Student: The target is a winged helix-turn-helix transcriptional regulator from Gemmatimonadota: MSGVPVESESPHVKETARMLRCLGHPVRLCILDLLERRGELTVGEIHDALDLEQAAASQHLNLMRDRGILARRKEGVNAYYRIGDDRALKVLACIRSGQP

The starting nanobody is: EVQLQASGGGLVQAGGSLRLSCAASGSIFDNYLMAWYRQSPGKERELVAKSKKDYIFYADSVKGRFTISNDAAKNTVDLQMNSLKPEDTAVYYCNAYKLSRGYRDDDGNSVWGQGTQVTVSS

Structure prediction before any mutation:
């Protein structure tokens, strides 16, 4: 009679799990931490700060935007990324509160 | 639509204090991440502090010296700056960002106020 919990099937839980799977990557956590500290940055600023190839940084940023974690705005020829999801701020707070 | 007006800048000696205020023309407390940024001549704009109801973040360079606070009665976000140093000299800008889930290519989620000059002399 016991099956998969009904809450694990909900669209909200599935969407949240997808977001958390995206954050389960060291580079993407570093991007999140960097953007929390800096507010908003271009792809160039991010790949320089994290010592990444620009194409790799772009791929991570696009994935994080597609998952609703980051927001992008255009200013001239530059695209700026920032944290756009309240849940991402809460994840960072949880990670920091577990540090020694 | 939110519009922002920053004020409170001025000239102060090192070790002194200033209080900046960012007045908003609409409700800013439930859906907006409020922030202060600063920009020194020849440098990139940098985050100073940001806040919403259950979240506050400070840049390492200002921790312990600056306090960001919200005043619901005045609909303002204030930045109390203590123990000021010459390197705090900059134009200070307030920002309101609407946090939402969905497509995030809309520049209308972010609003900037005009800057206010802070000059710290030794």
């Amino acid at each position: 009679m016991s099956g998969v919990p009904v809450e694990s099937e909900s669209p909200h839980v599935k969407e949240t799990a997808r977001m958390l799977r995206c954050l389960g990557h060291p580079v993407r956590l570093c991007i999140l931490d960097l953007l929390e500290r800096r507010g908003e940055l271009t792809v160039g600023e991010i790949h320089d700060a994290l010592d990444l190839e620009q194409a790799a940084a772009s791929q991570h940023l696009n994935l994080m935007r597609d998952r609703g974690i980051l927001a992008r705005r255009k200013e001239g020829v530059n695209a700026y990324y920032r944290i756009g999801d309240d849940r991402a701020l809460k994840v960072l707070a949880c990670i920091r509160s577990g540090q020694p | 639509e939110v519009q922002l007006q920053a004020s409170g800048g001025g000239l102060v000696q090192a070790g002194g204090s200033l209080r900046l205020s960012c007045a908003a023309s609409g409700s800013i407390f439930d859906n907006y991440l409020m922030a202060w940024y600063r920009q020194s001549p020849g440098k990139e704009r940098e985050l100073v502090a940001k806040s919403k109801k259950d979240y506050i973040f400070y840049a390492d360079s200002v921790k312990g010296r600056f306090t960001i606070s919200n005043d619901a009665a005045k609909n303002t976000v204030d930045l109390q700056m203590n123990s000021l140093k010459p390197e705090d000299t900059a134009v200070y800008y307030c920002n309101a960002y609407k946090l939402s889930r969905g497509y995030r290519d809309d520049d209308g989620n972010s609003v900037w106020g005009q800057g206010t000059q802070v000059t710290v002399s030794s």

Tutor: All structures and outcomes here come from prediction rather than measurement, so real binding may differ.

Student: Numbering sequentially along each chain, what happens with Y to E at position 55 and F to W at position 57 in the binder's CDR2?

Tutor: The design ranks far lower. Y55 hydrogen-bonds to target E36 and rests against L89, while F57 lies against E36 and R37. Afterwards, no reliable pose emerges. A carboxylate beside E36 may be repelled, though the bulkier tryptophan could also contribute.

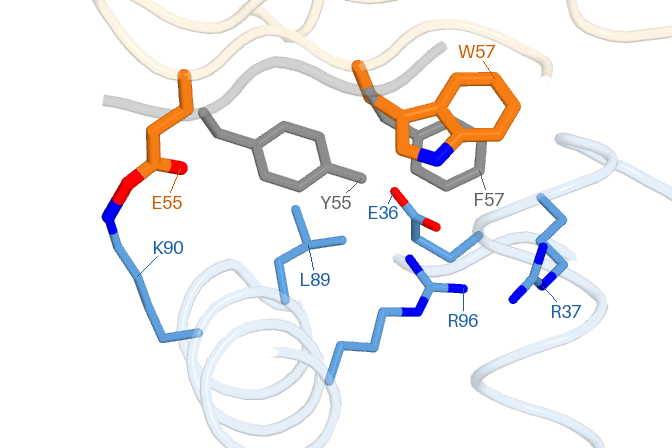
Positions 55 and 57 near target E36, R37 and L89, with old side chains gray, new ones orange and target residues blue. The close-ups each come from a single predicted structure, whose polar contacts are dashed; the text follows the consensus of the predictions, so the two can differ.

Student: What about D to S at position 105 and D to N at position 107, in CDR3?

Tutor: That ranks higher and becomes the parent sequence. D105 gives up salt bridges to target R65 and R72, and position 107 loses a hydrogen bond to the K74 backbone. Both replacements only graze the target, but binder S100 gains hydrogen bonds to the backbone of G84 and D86, so the loop may settle better.

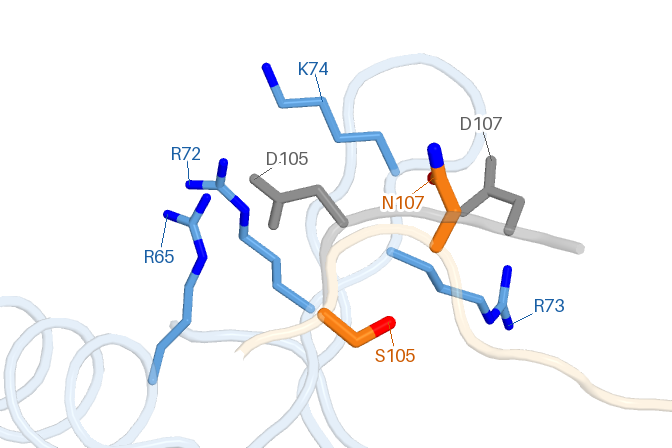
S105 and N107 with target R65, R72, R73 and K74.

Student: And Y to L at position 97 with S to G at position 100?

Tutor: It comes out far behind in the prediction, with no dependable pose. In CDR3, Y97 lies against target R82 and G84, and S100 bonds to the neighboring backbone. Losing the flat ring or loosening the loop with glycine could each be responsible.

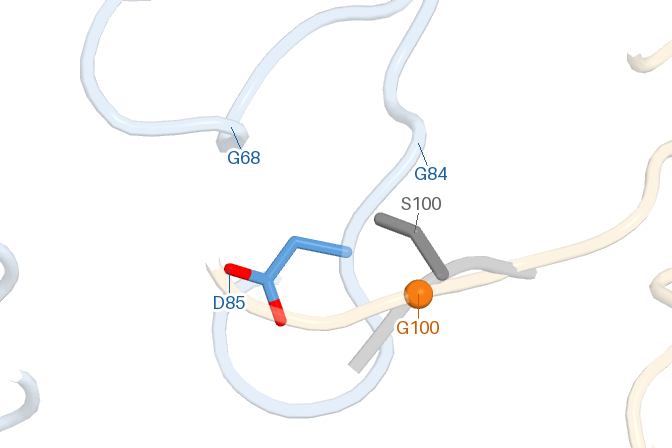
G100 with target G68, G84 and D85.

Student: How does S to A at position 100 fare alone?

Tutor: It ranks lower. Alanine keeps a backbone hydrogen bond to target G84, but loses the other bond to G84 and the one to D86. The serine hydroxyl probably helps seat the loop.

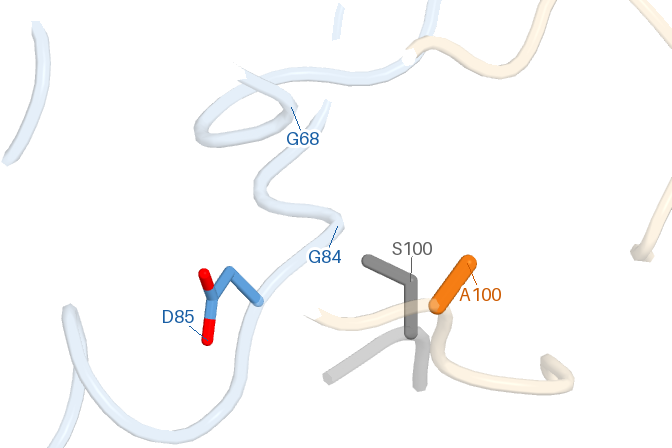
A100 with target G68, G84 and D85.

Student: What of L to H at position 33 with Y to G at position 97?

Tutor: The pair is predicted to be very harmful, leaving the pose uncertain. CDR1's L33 makes a hydrophobic contact with target L89, which polar histidine may suit less well. Glycine also removes the ring covering R82 and G84, so the blame cannot be divided.

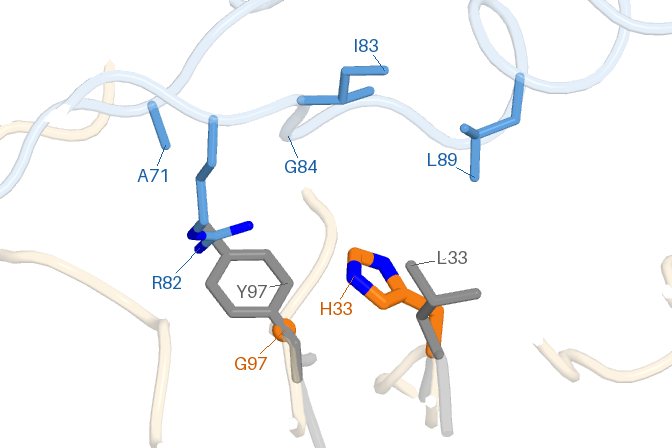
H33 and G97 with target R82, G84 and L89.

Student: Suppose we swap Y to T at position 55 and Y to F at position 103?

Tutor: This ranks far lower, and the model cannot place it confidently. Threonine is probably too short to reproduce Y55's contacts with target E36 and L89. CDR3's Y103 only brushes E15 and G68, but its lost hydroxyl could matter too.

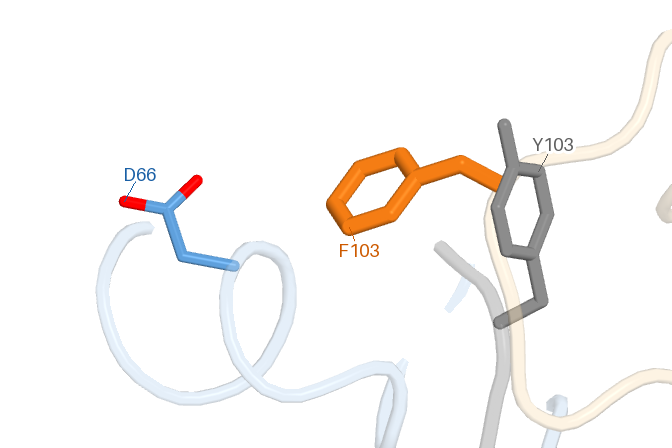
F103, overlaid on the parent pose, with target D66.

Student: What if we go back from N to D at position 107?

Tutor: That is predicted to be harmless, ranking about level, and the parent sequence stays. N107 skims target R72 and R73, while aspartate makes no lasting contact. This suggests that serine at 105 accounts for the earlier gain.

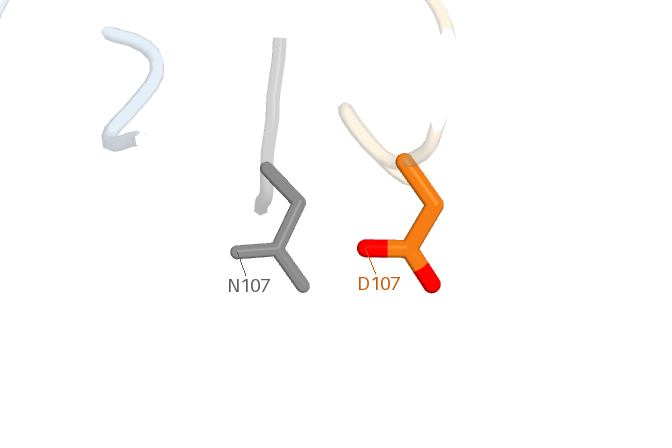
N and D at position 107, with no target residue close enough to draw.

Student: And S to T at position 100?

Tutor: It comes out behind in the prediction. Threonine retains the hydrogen bonds to target G84 and D86, so those contacts don't explain the drop. Its branching methyl may fit the loop less comfortably.

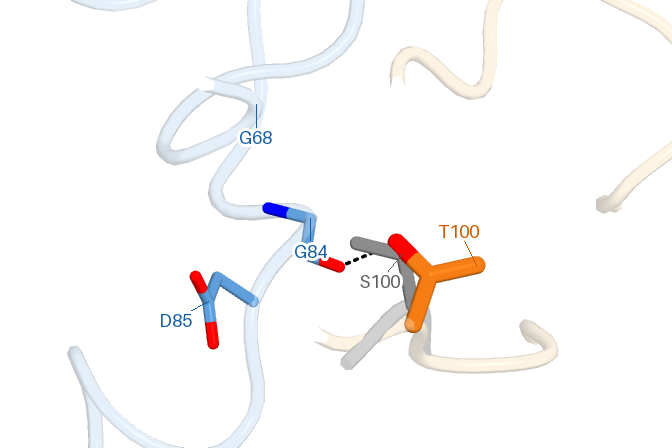
T100 with target G68, G84 and D85.

Student: How about K to F at position 52, again with N to D at position 107?

Tutor: The ranking hardly moves, so neither swap is kept. CDR2's K52 trades a salt bridge with target D86 for ring contacts with D86 and L89, and binder S100 loses hydrogen bonds to G84 and D86. D107 again has no stable contact. Since it is neutral alone, the gains and losses from phenylalanine seem to cancel.

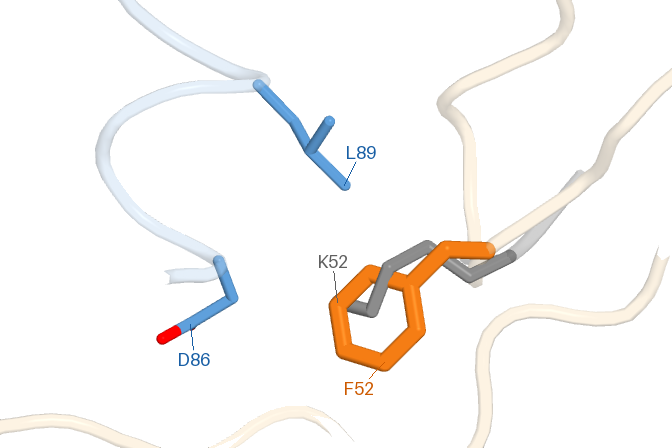
F52 with target D86 and L89.

Student: What follows from S to P at position 100 and G to L at position 108?

Tutor: The design ranks far lower. It adopts another pose, with P100 against target R82 and the bonds to G84 and D86 gone. Proline lacks a backbone NH and restricts loop shape, which may explain this. Position 108 has no persistent contact either way, though leucine could also reshape CDR3.

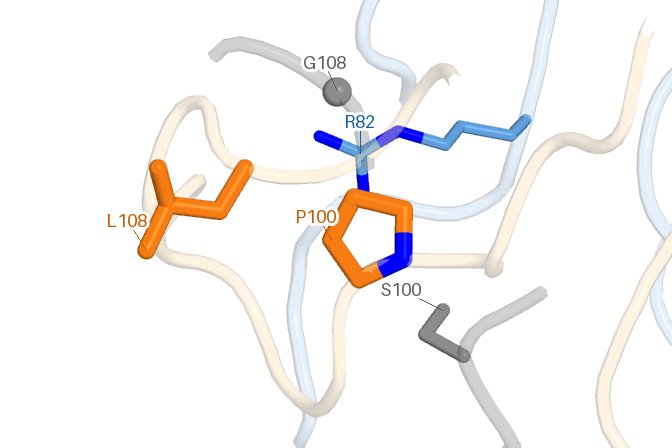
P100 and L108 in the variant's pose, with target R82.

Student: And Y to W at position 97 with S to D at position 110?

Tutor: Together they are predicted to be very harmful, and no trustworthy pose results. Tryptophan may be too large for Y97's place against target R82 and G84. CDR3's S110 only grazes R82, and the added charge there cannot be judged separately.

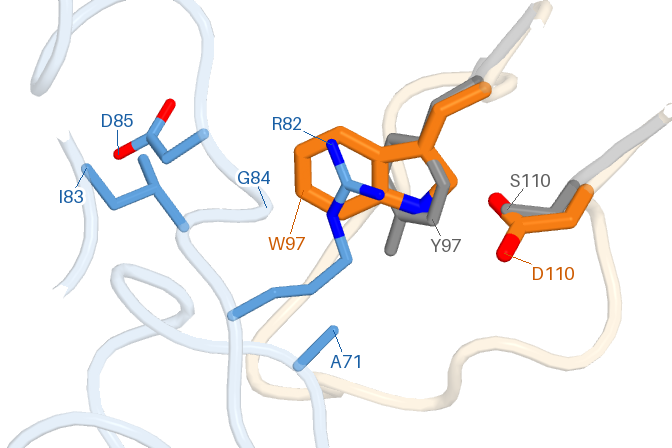
W97 and D110, overlaid on the parent pose, with target R82, G84 and D85.

Student: What about N to R at position 31 and G to D at position 102?

Tutor: That ranks lower. CDR1's N31 lightly touches target D86, and CDR3's G102 skims a patch including E15, G68 and D85. The pose shifts, and neither replacement holds a contact. Aspartate may be unwelcome near those acids, but the arginine is not ruled out.

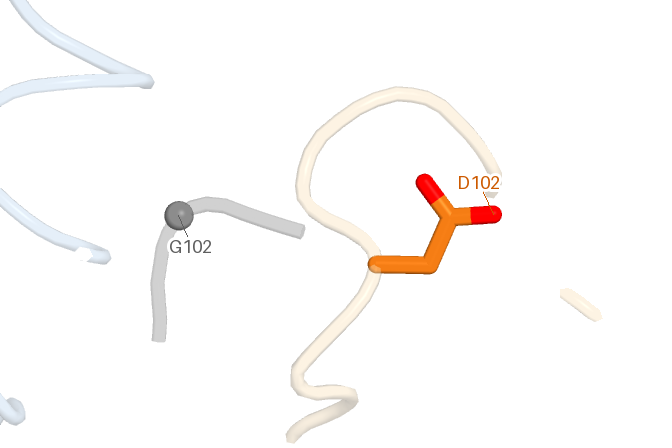
G and D at position 102, with no target residue close enough to draw.

Student: Then S to D at position 100 with R to D at position 104?

Tutor: It comes out far behind in the prediction, without a credible pose. In the parent sequence, CDR3's R104 lies against target R65 and forms a salt bridge with D66. Reversing its charge could repel D66, while D100 would bring another acid near target D85 and D86.

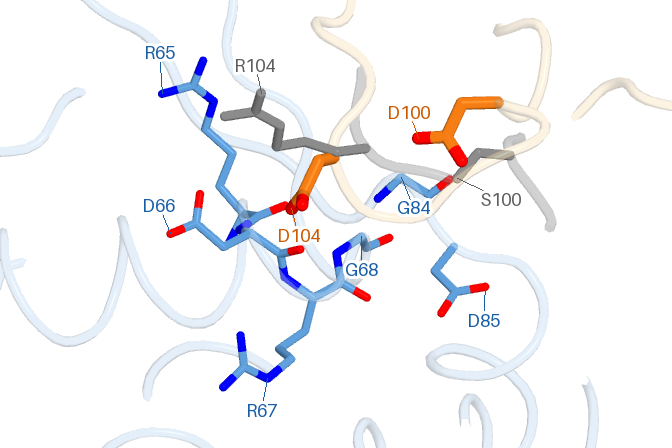
D100 and D104, overlaid on the parent pose, with target R65, D66, G84 and D85.

Student: What does K to Y at position 52 do?

Tutor: It is predicted to be helpful, and joins the parent sequence. The salt bridge gives way to a ring against target D86 and L89, plus a hydrogen bond to D86. Binder S100 loses hydrogen bonds, just as with phenylalanine, so the tyrosine hydroxyl likely makes the difference by giving the carboxylate a polar partner.

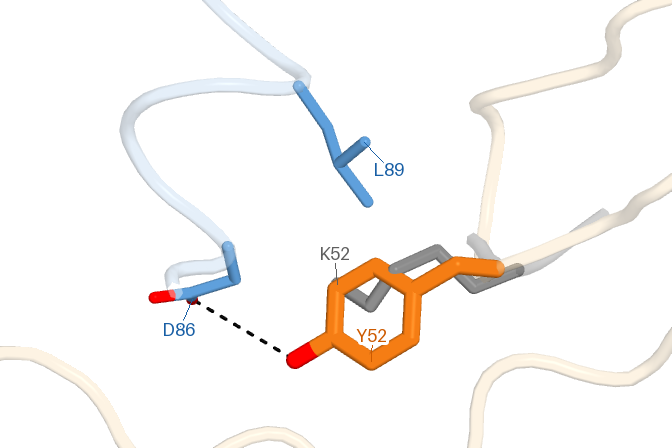
Y52 with target D86 and L89.

Student: And F to Y at position 57 with D to G at position 106?

Tutor: This ranks higher, and both swaps carry forward. Y57 lies against target E36 and R37 as phenylalanine does. In CDR3, position 106 gives up salt bridges to R65 and R72 and merely brushes A71. Binder S100 regains its backbone bond to D86, while framework D60 loses a salt bridge to R37. A more flexible loop may help, but neither swap is isolated.

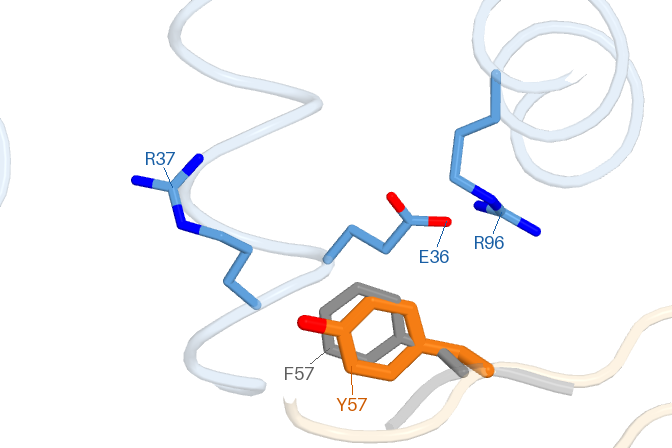
Y57 with target E36, R37 and R96.

Student: How does Y to N at position 103 fare?

Tutor: It ranks far lower. Y103 lightly touches target E15, R18, D66, R67 and G68, whereas asparagine reaches only G68. Binder Y97 also loses its contact with G84, and S100 its bond to D86, suggesting that the ring steadies the wider loop.

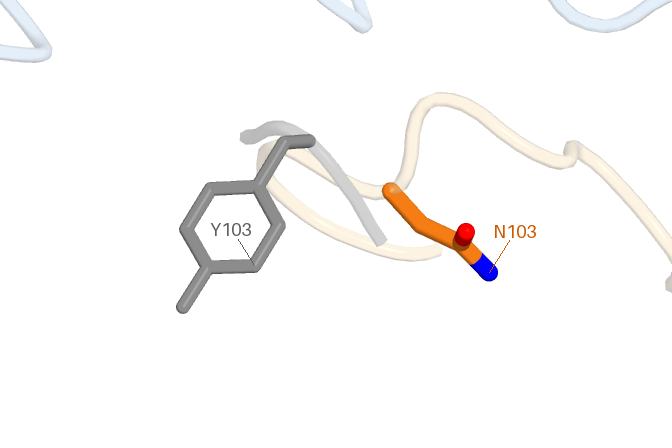
Y and N at position 103, with no target residue close enough to draw.

Student: And Y to S at position 103?

Tutor: That is also predicted to be very harmful. Serine grazes target E15, R67 and G68, and binder G102 gains a hydrogen bond to D85, but Y97 again loses its G84 contact. A small polar side chain apparently cannot replace the ring's broad, light coverage.

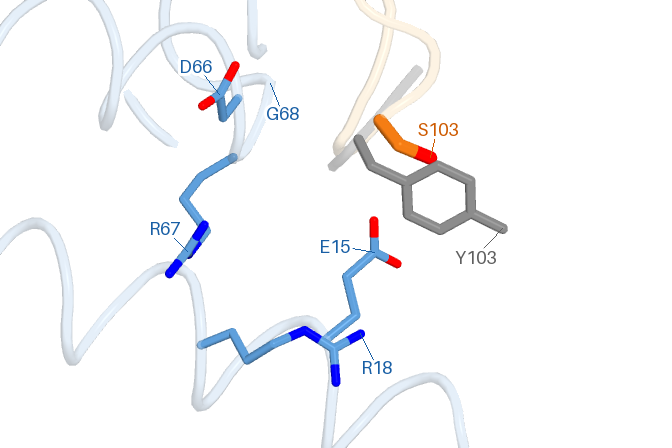
S103 with target E15, R18, D66, R67 and G68.

Student: Which design is best overall?

Tutor: The one carrying Y52, Y57, S105, G106 and N107. It ranks far higher than the start, with a confidently predicted interface: EVQLQASGGGLVQAGGSLRLSCAASGSIFDNYLMAWYRQSPGKERELVAKSYKDYIYYADSVKGRFTISNDAAKNTVDLQMNSLKPEDTAVYYCNAYKLSRGYRSGNGNSVWGQGTQVTVSS

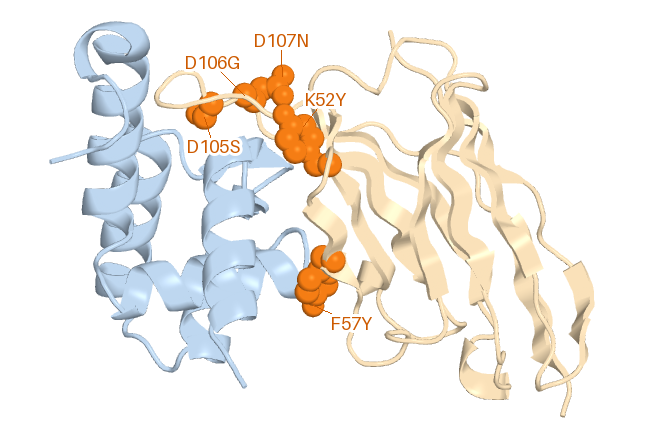
The final complex, with the target pale blue, the binder pale orange and changed side chains as orange spheres.

Student: So what does this target want from a binder?

Tutor: The predictions favor aromatic CDR2 residues over target E36, R37, D86 and L89. Tyrosine suits position 52, offering both a ring and a hydrogen bond. Y55 and K50 hydrogen-bond to E36, and position 57 accommodates tyrosine or phenylalanine.

In CDR3, they favor Y97 and L99 against the target's R82 to D86 stretch, serine at 100 bonding to its backbone, and tyrosine at 103. R101 adds a salt bridge to D86. Small, uncharged residues at 105 and 106 feature in the best design, even at the cost of salt bridges, while 107 accepts asparagine or aspartate.

They disfavor alanine or threonine at 100 and small polar residues at 103. Replacing Y55 or Y97, or adding acids near the target's acidic patches, also looks risky, although that evidence comes only from paired swaps.